The binder covers a surface of loops, helical turns and a little strand, rich in aromatic side chains and leucines. This surface belongs to the target, a polyketide cyclase/dehydrase/lipid transport protein from Actinomycetes, and the binder is an 83-residue minibinder with three helices.

Target sequence: MRPMFEVDGVVRAPLSEVTDLVLTVHAQAVQPDGYQVHVDVDRDRRTLGVQGNWWYRGEYRLEPDPAGTRIVYSVFNVAKRGRALVPLANKLFIGYRESMRRALAEMIRDLERKLA

Starting binder sequence: FNIKEFFGYVLESIIVKYGINAKEEKEIWENEDKINKIKKKYEKKLNKYYKLSKKSKKDYKKFEKIAIDFFKDILELVLEILA

Here is the predicted structure of the unmutated complex.
Amino acid sequence: MRPMFEVDGVVRAPLSEVTDLVLTVHAQAVQPDGYQVHVDVDRDRRTLGVQGNWWYRGEYRLEPDPAGTRIVYSVFNVAKRGRALVPLANKLFIGYRESMRRALAEMIRDLERKLA
Amino acid sequence: FNIKEFFGYVLESIIVKYGINAKEEKEIWENEDKINKIKKKYEKKLNKYYKLSKKSKKDYKKFEKIAIDFFKDILELVLEILA
């Protein structure tokens, strides 16, 4: 499955420490009170998935990098029905890639603070 | 064509695009009467052009325009509820 868009960045910290923090602490932070998204963790793949009820899946993936740990955040349209609506979704998401890039940069800064 | 499913698609797009949290999302869903008014306003037109769009690219553009108006009304509702 190809993502609708993808952003990445590098955390200047060891892979094991970043992975543990993202898959434990950050996974809890994305499960707010009230209506919940579906969260899944796969330690073997080093992924944290956040999935809505209708079409949205965001997935963090942690990879080795020479400067530390690479975080990749991918967004997928996982709708079982209504795939003909994908071009419409693209029009509704103009500018979202840049919003996600900024959000990932903030997450990276927070991770570096916590692991400093 | 399922208006409930399509409303869910659009609201989820708004939630993702504008960073709406779970508490805010719960508040939106609790406004059933307002949600139903928007669904009722658009259901016949959306259903009509969804069916026609399977046969015509021009009718898909009409469906798309109606869907964008539906999105705008839902976004206005969201902003009203969370104001």
């Amino acid at each position: 499955m190809r993502p609708m868009f993808e952003v990445d960045g590098v955390v200047r910290a060891p892979l094991s420490e970043v992975t543990d923090l993202v898959l434990t602490v950050h996974a809890q932070a994305v499960q707010p009170d009230g209506y919940q998204v579906h969260v899944d963790v796969d330690r073997d793949r080093r992924t944290l998935g956040v999935q809505g009820n209708w079409w949205y899946r965001g997935e963090y993936r942690l990879e080795p990098d020479p400067a530390g740990t690479r975080i990749v955040y991918s967004v997928f349209n996982v709708a079982k029905r209504g795939r003909a609506l994908v071009p419409l979704a693209n029009k509704l998401f103009i500018g979202y890639r840049e919003s996600m890039r900024r959000a990932l940069a903030e997450m990276i800064r927070d991770l570096e603070r916590k692991l400093a | 064509f399922n208006i409930k499913e399509f409303f869910g698609y659009v609201l989820e797009s708004i939630i993702v695009k504008y960073g709406i949290n779970a508490k805010e999302e719960k508040e939106i869903w609790e406004n059933e009467d307002k949600i139903n008014k928007i669904k009722k306003k658009y259901e016949k037109k959306l259903n009509k052009y969804y069916k026609l769009s399977k046969k015509s690219k021009k009718d898909y553009k009409k469906f798309e325009k109606i869907a964008i108006d539906f999105f705008k009304d839902i976004l206005e509702l969201v902003l009203e509820i969370l104001a």

All structures and outcomes here are computed predictions, not measurements. Mutations always refer to the binder. Each variant is built on and compared with the reference, meaning the best design so far.

Problem: How does K17E, a charge reversal in helix 1, compare with the starting design?

Solution: It ranks better and becomes the reference. Binder Lys17 hydrogen bonds to the backbone of target Leu92 and Ile94, whereas Glu17 lies against target Phe93 and Tyr96. Elsewhere, binder Phe6 gains contact with target Ala89, while binder Val16 loses target Phe93. Packing against the aromatic rings may suit this site better than bonding to the backbone.

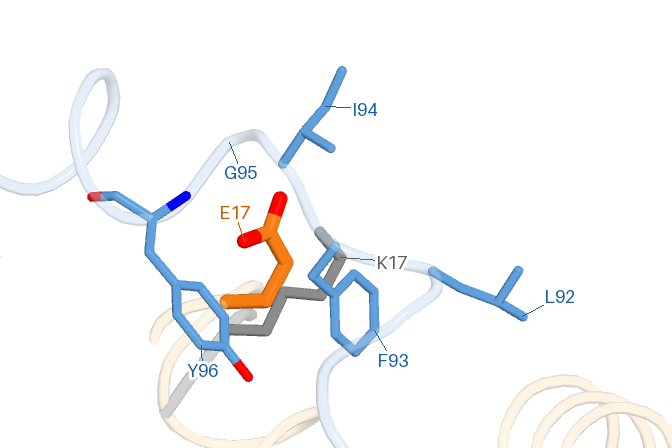
K17E is shown near target Leu92, Phe93, Ile94 and Tyr96, with the old side chain gray, the new one orange and target residues blue. Only one of the repeated predictions is pictured each time, with dashes for its possible hydrogen bonds; the description keeps to bonds found in a majority of the models.

Problem: What happens when Y9F removes a hydroxyl from helix 1?

Solution: The variant ranks far worse. Binder Tyr9 sits among target Trp54, Trp55, Ala79 and Val86 and hydrogen bonds to the backbone of target Arg81. Phenylalanine keeps the bulky ring without its polar anchor, which may be a poor combination here. The variant cannot be placed reliably on the target, so the cause is uncertain.

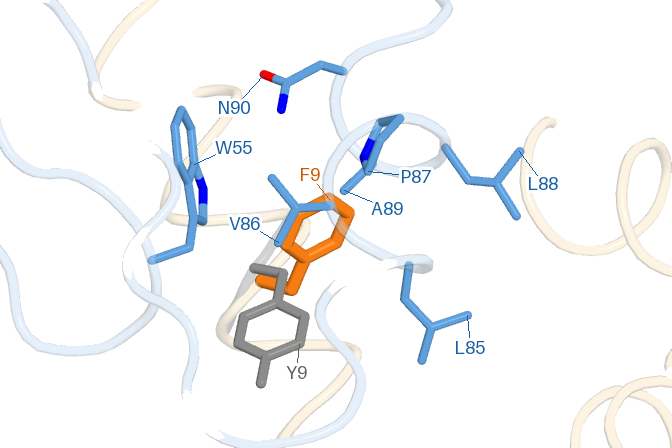
Y9F is overlaid on the reference pose, near target Trp55, Val86 and Ala89.

Problem: How does F6M+A22F+E64L, with a mutation in each helix, fare?

Solution: It is predicted to diminish binding sharply. In the reference, binder Phe6 meets target Leu85, Leu88 and Ala89, binder Ala22 touches target Tyr35, and binder Glu64 forms a salt bridge with target Lys91. Losing the ring, crowding the tyrosine or removing the charge could each matter, but there is no dependable pose to examine.

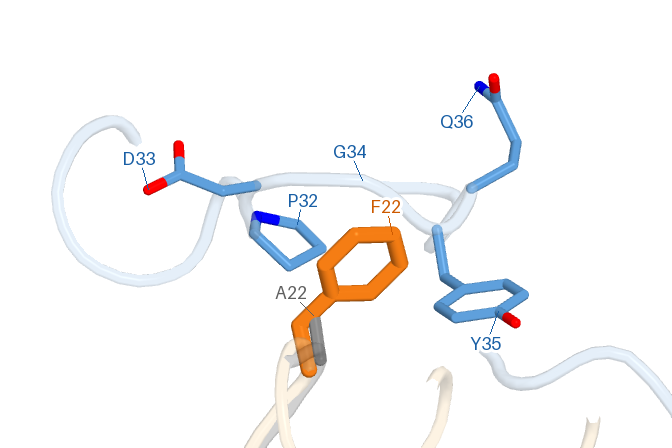
A22F is laid onto the reference pose beside target Asp33, Gly34 and Tyr35.

Problem: What does E76K do in helix 3?

Solution: This variant ranks worse, and its placement is uncertain. Binder Glu76 has no lasting contact with the target, so the contacts do not explain the result.

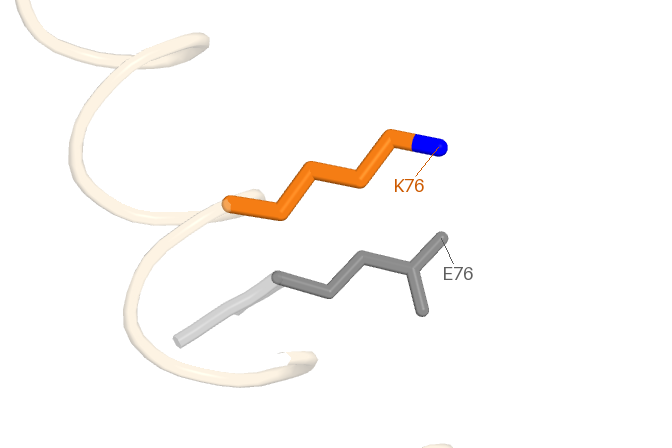
E76K is shown with no target residue near enough to draw.

Problem: Where does V10F+A22S+K23L, spanning helices 1 and 2, rank?

Solution: It ranks far worse, with no reliable pose. Binder Val10 rests on target Ala89 and binder Ala22 on target Tyr35, while binder Lys23 has no regular partner. A phenyl ring may be too large for the space beside Ala89, though the variant does not isolate that mutation.

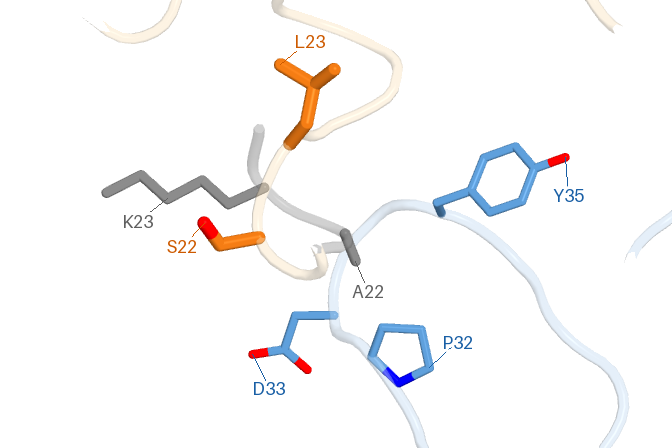
A22S+K23L appears with target Pro32, Asp33 and Tyr35.

Problem: What is the effect of S13P+E64R+K72E in helices 1 and 3?

Solution: The combination is predicted to diminish binding, and its pose is unresolved. Binder Ser13 hydrogen bonds to target Trp55 and Asn90; proline lacks the hydroxyl and tends to distort helices. E64R puts a positive charge where glutamate pairs with target Lys91, and K72E alters a side chain lying on target Leu92. Any of these could contribute.

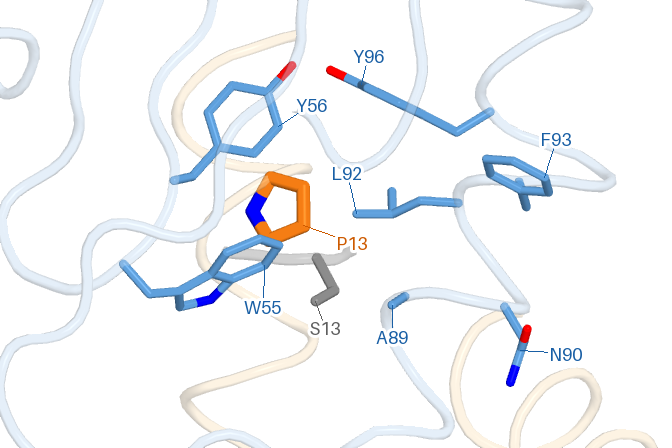
S13P is shown among target Trp55, Asn90, Phe93 and Tyr96.

Problem: How does E5Q+F6Y+E12M, all within helix 1, compare?

Solution: It ranks far worse and cannot be positioned with confidence. Binder Glu5 touches target Trp54 and Arg81, and binder Phe6 lies on the target helix around Leu88. Binder Glu12 hydrogen bonds to the target backbone from Asn53 through Tyr56. Methionine cannot reproduce those bonds, making E12M a plausible but unproven cause.

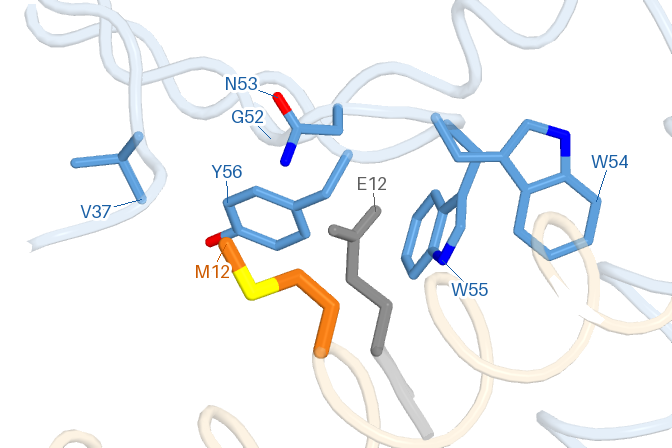
E12M is drawn with target Gly52, Asn53, Trp54, Trp55 and Tyr56.

Problem: What follows when I14K adds a charge to helix 1?

Solution: Predicted binding is greatly diminished, and no trustworthy pose emerges. Binder Ile14 presses against target Phe93. A branched hydrocarbon suits that ring, whereas lysine probably pays a price for bringing its charge into nonpolar surroundings.

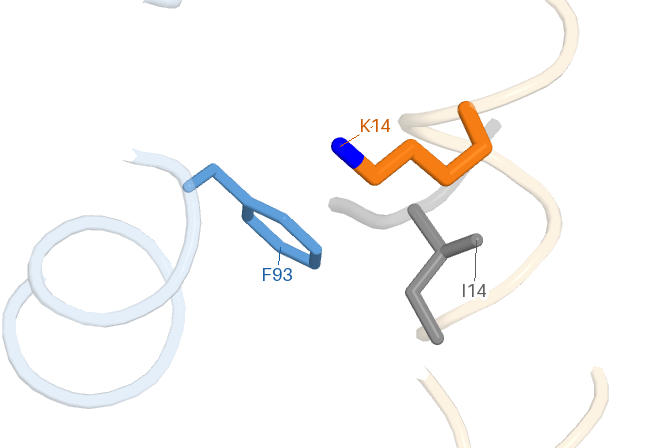
I14K is shown next to target Phe93.

Problem: How does F6Y+G8M+E17F in helix 1 fare?

Solution: It ranks far better, and all three mutations pass into the reference. Binder Tyr6 keeps the contacts of Phe6 with target Leu85, Leu88 and Ala89. Binder Met8 lies against target Trp54, which Gly8 only grazes, and binder Phe17 replaces glutamate against target Phe93 and Tyr96. New hydrogen bonds join binder Glu12 to target Tyr35 and binder Ser13 to the backbone of target Ala89.

Better nonpolar cover for the target's rings is a likely explanation, and replacing glycine may also steady the helix, but no mutation can be credited alone. The result does suggest that F6Y is not the main liability in E5Q+F6Y+E12M.

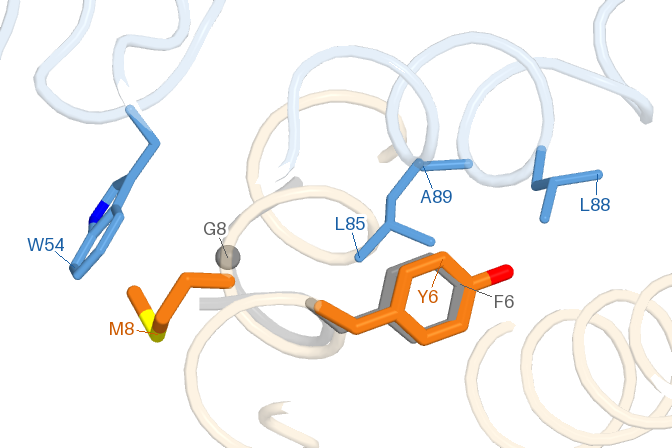
F6Y+G8M appears with target Trp54, Leu85, Leu88 and Ala89.

Problem: What does Y6D+V16I+I68W do across helices 1 and 3?

Solution: It is predicted to diminish binding severely, leaving the pose in doubt. Aspartate puts a short, charged group where binder Tyr6 covers target Leu85, Leu88 and Ala89, a likely mismatch. The other mutations add bulk where binder Val16 meets target Tyr56 and Tyr96 and binder Ile68 meets target Lys91, so crowding is also possible.

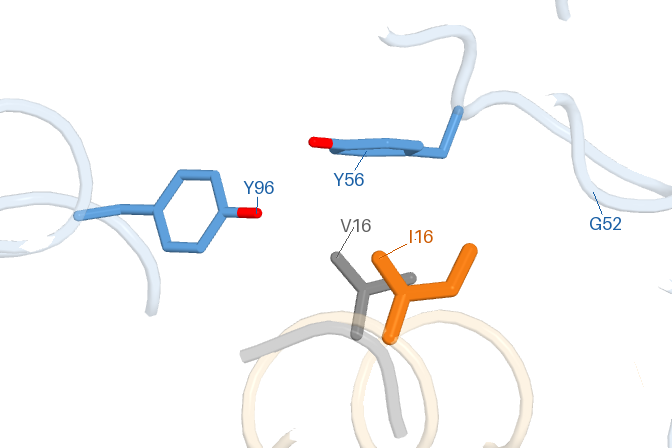
V16I is shown with target Gly52, Tyr56 and Tyr96.

Problem: Where does I14L+E25I+F71I, spread over all three helices, rank?

Solution: It ranks far worse. Binder Leu14 still touches target Phe93, while binder Ile25 loses glutamate's faint contact with the target loop around Tyr35. Binder Phe71 reaches target Ala89, Asn90, Leu92 and Phe93, but Ile71 keeps only Leu92. Although helix 3 gains other contacts, the salt bridge from binder Glu5 to target Arg81 disappears. The cost may lie in this wider rearrangement.

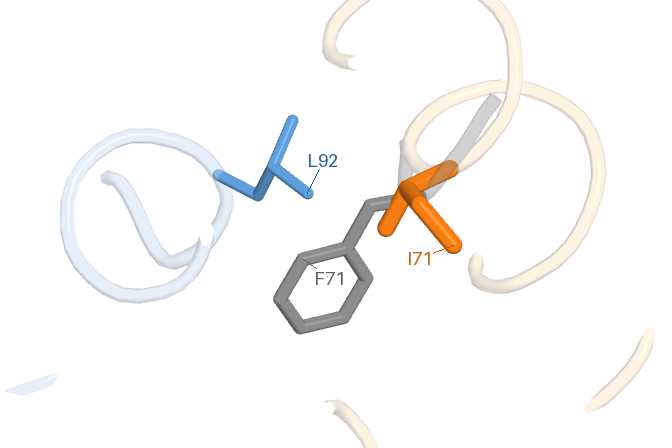
F71I is shown near target Leu92, with the old binder laid onto the new pose.

Problem: What is the effect of Y6L in helix 1?

Solution: The mutation is predicted to diminish binding greatly. Binder Tyr6 spans target Leu85, Leu88 and Ala89, whereas leucine reaches only Leu85. Binder Ser13 also loses its bond to the backbone of target Ala89. Being hydrophobic seems insufficient here: the site appears to need the reach of a ring.

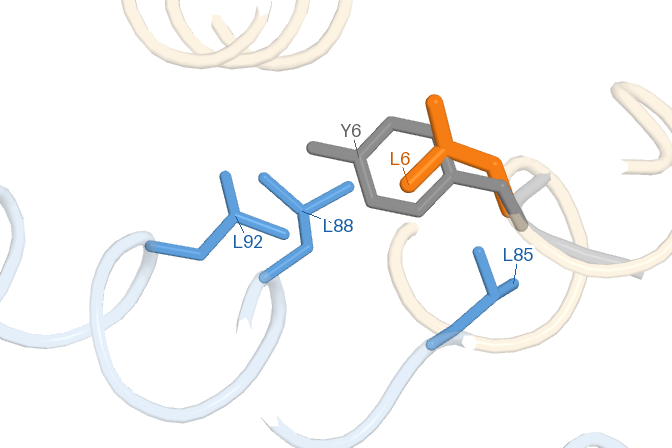
Y6L appears with target Leu85, Leu88 and Leu92, the old binder superimposed on the new pose.

Problem: How does E64D, which shortens an acidic side chain in helix 3, compare?

Solution: It ranks far worse, without a dependable pose. In this reference, binder Glu64 leans on target Leu88. Aspartate keeps the charge but has one less methylene and may fall short of the leucine, although that contact hardly explains so large a drop.

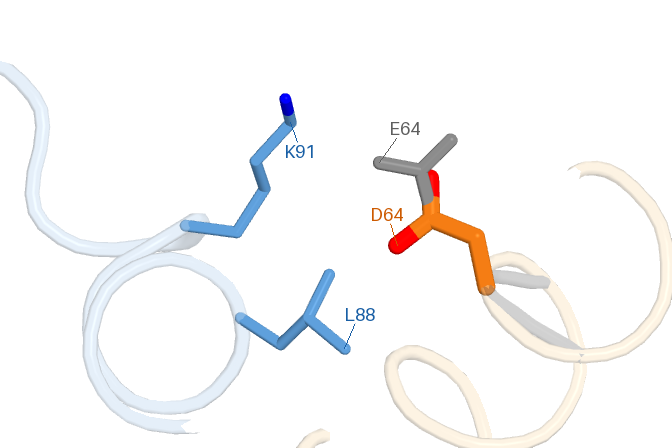
E64D is overlaid on the reference pose near target Leu88 and Lys91.

Problem: What happens with E5K+I14L+F63V in helices 1 and 3?

Solution: The variant ranks far worse, and the binder shifts on the target. Binder Lys5 touches target Trp54 and Leu85, giving up glutamate's salt bridge to target Arg81. Binder Leu14 no longer holds target Phe93, and binder Val63 loses the contacts of Phe63 with target Leu85 and Leu88. Lost charge pairing and thinner packing may both contribute.

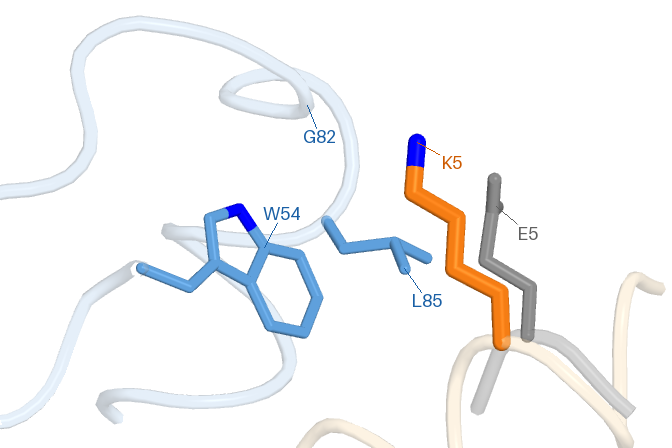
E5K is drawn with target Trp54, Gly82 and Leu85, the old binder laid onto the new pose.

Problem: What does E12V do in helix 1?

Solution: It is predicted to diminish binding steeply, and no reliable placement remains. Binder Glu12 hydrogen bonds to target Tyr35 and to the target backbone from Asn53 through Tyr56. A carboxylate is well suited to accepting bonds from backbone amides, which short, nonpolar valine cannot do. This single mutation supports a role for Glu12 as an anchor.

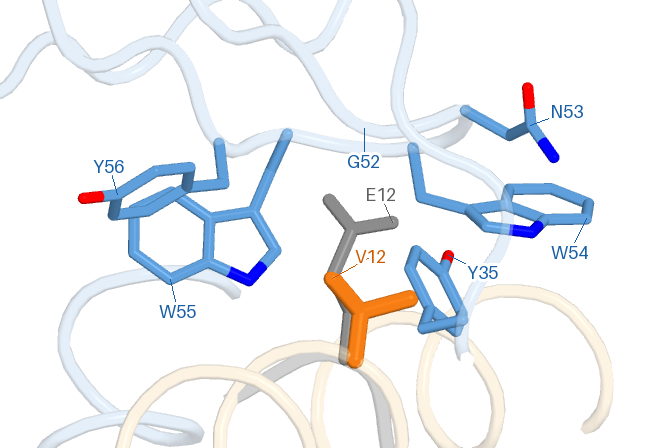
E12V is set on the reference pose beside target Tyr35 and Gly52 through Tyr56.

Problem: How does F71N, which puts an amide in helix 3, fare?

Solution: It ranks better and is carried forward. Binder Asn71 gives up the ring's contacts with target Ala89, Asn90 and Phe93, but keeps target Leu92 and hydrogen bonds to the backbone of target Leu88. Binder Tyr6 gains a bond to the backbone of target Ala89, and binder Ala67 and Ile68 settle against target Leu88. These gains apparently outweigh the lost packing. The isoleucine tried earlier offers no such side-chain hydrogen bond.

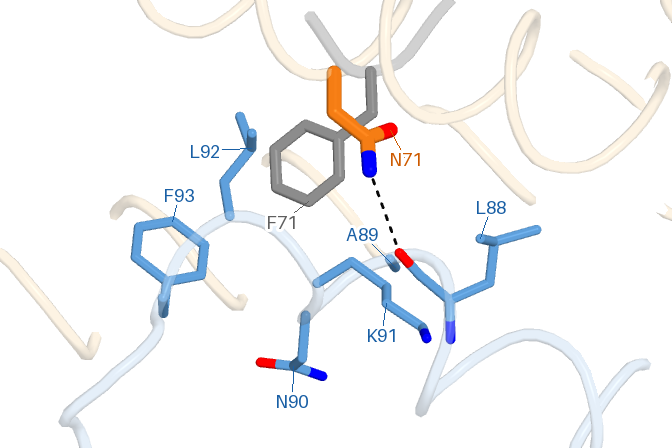
F71N is shown along target residues Leu88 through Phe93.

Problem: Where does E12Y+I15F+E25P, in helices 1 and 2, rank?

Solution: It ranks far worse, with an uncertain pose. Binder Ile15 and Glu25 have no persistent target contacts in this reference, while binder Glu12 grips the target backbone around Trp54. Tyrosine probably cannot substitute for the carboxylate, in line with the other replacements there, though proline may also disturb helix 2.

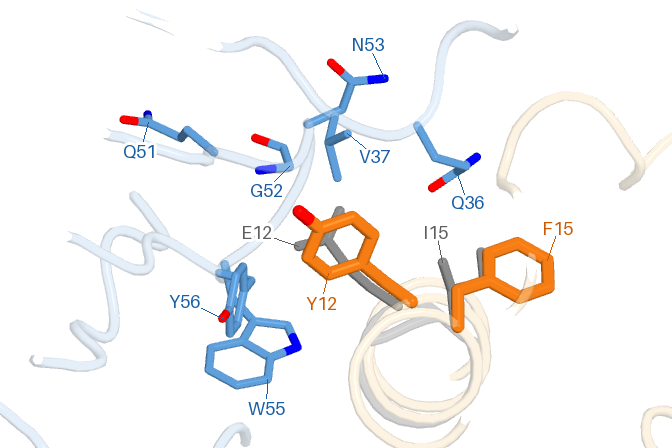
E12Y+I15F is overlaid on the reference pose near target Gln36, Asn53, Trp55 and Tyr56.

Problem: What is the effect of F1M+Y9I+Y49W, at the N terminus and in helices 1 and 2?

Solution: It is predicted to boost binding and becomes the reference. Binder Ile9 loses tyrosine's bond to the backbone of target Arg81, yet keeps its own backbone bond to target Trp55 and fits against target Trp55, Gly82 and Val86. Binder Met1 only brushes target Leu85, on which Phe1 rests, and neither residue at binder position 49 steadily engages the target. The Arg81 bond is evidently dispensable in this combination, but the contacts do not reveal which mutation brings the gain.

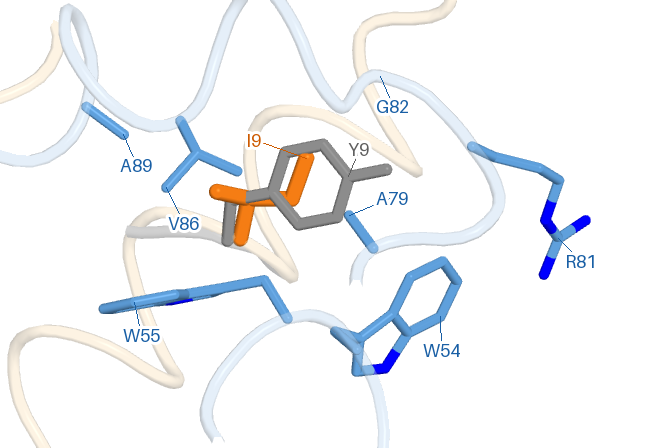
Y9I is shown among target Trp54, Trp55, Arg81, Gly82 and Val86.

This last variant is the best overall and ranks far better than the start. It carries F1M+F6Y+G8M+Y9I+K17F+Y49W+F71N, with position 17 reaching phenylalanine by way of glutamate, and its interface is predicted with confidence.

Final binder sequence: MNIKEYFMIVLESIIVFYGINAKEEKEIWENEDKINKIKKKYEKKLNKWYKLSKKSKKDYKKFEKIAIDFNKDILELVLEILA

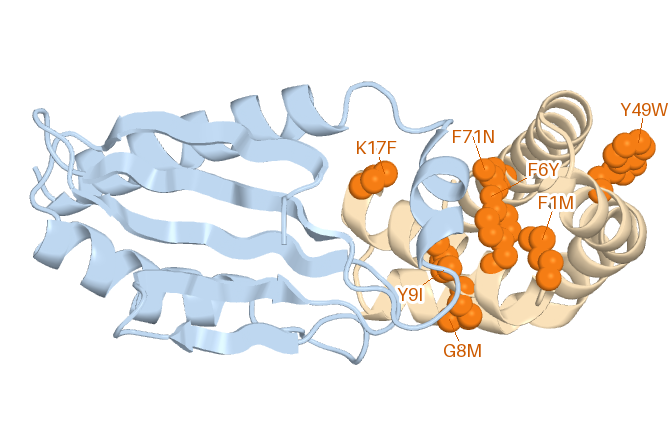
The whole final complex is shown with the target pale blue, the binder pale orange and side chains that differ from the start as orange spheres.

Against this target, the predictions favor a helix 1 that combines polar anchors with nonpolar cover. Binder Glu12 bonds to the target backbone from Asn53 through Tyr56, binder Ser13 bonds to target Trp55 and Asn90, and binder Glu5 pairs with target Arg81. Around them, the favored binder has an aromatic ring at position 6 for target Leu85 and Ala89, and isoleucine at 14 for target Phe93. Binder Met8, Ile9 and Phe17 cover target Trp54, Trp55, Phe93 and Tyr96, though each is supported only as part of a combination.

On helix 3, the predictions favor keeping binder Phe63 and Glu64 against target Leu88, with the glutamate also reaching target Lys91, and placing asparagine at 71 to bond with the target backbone. They disfavor replacing binder Glu12, and likewise leucine at 6, phenylalanine at 9, lysine at 14 or 76, and aspartate at 64. Even a mutation that looks conservative can carry a large predicted cost on this surface.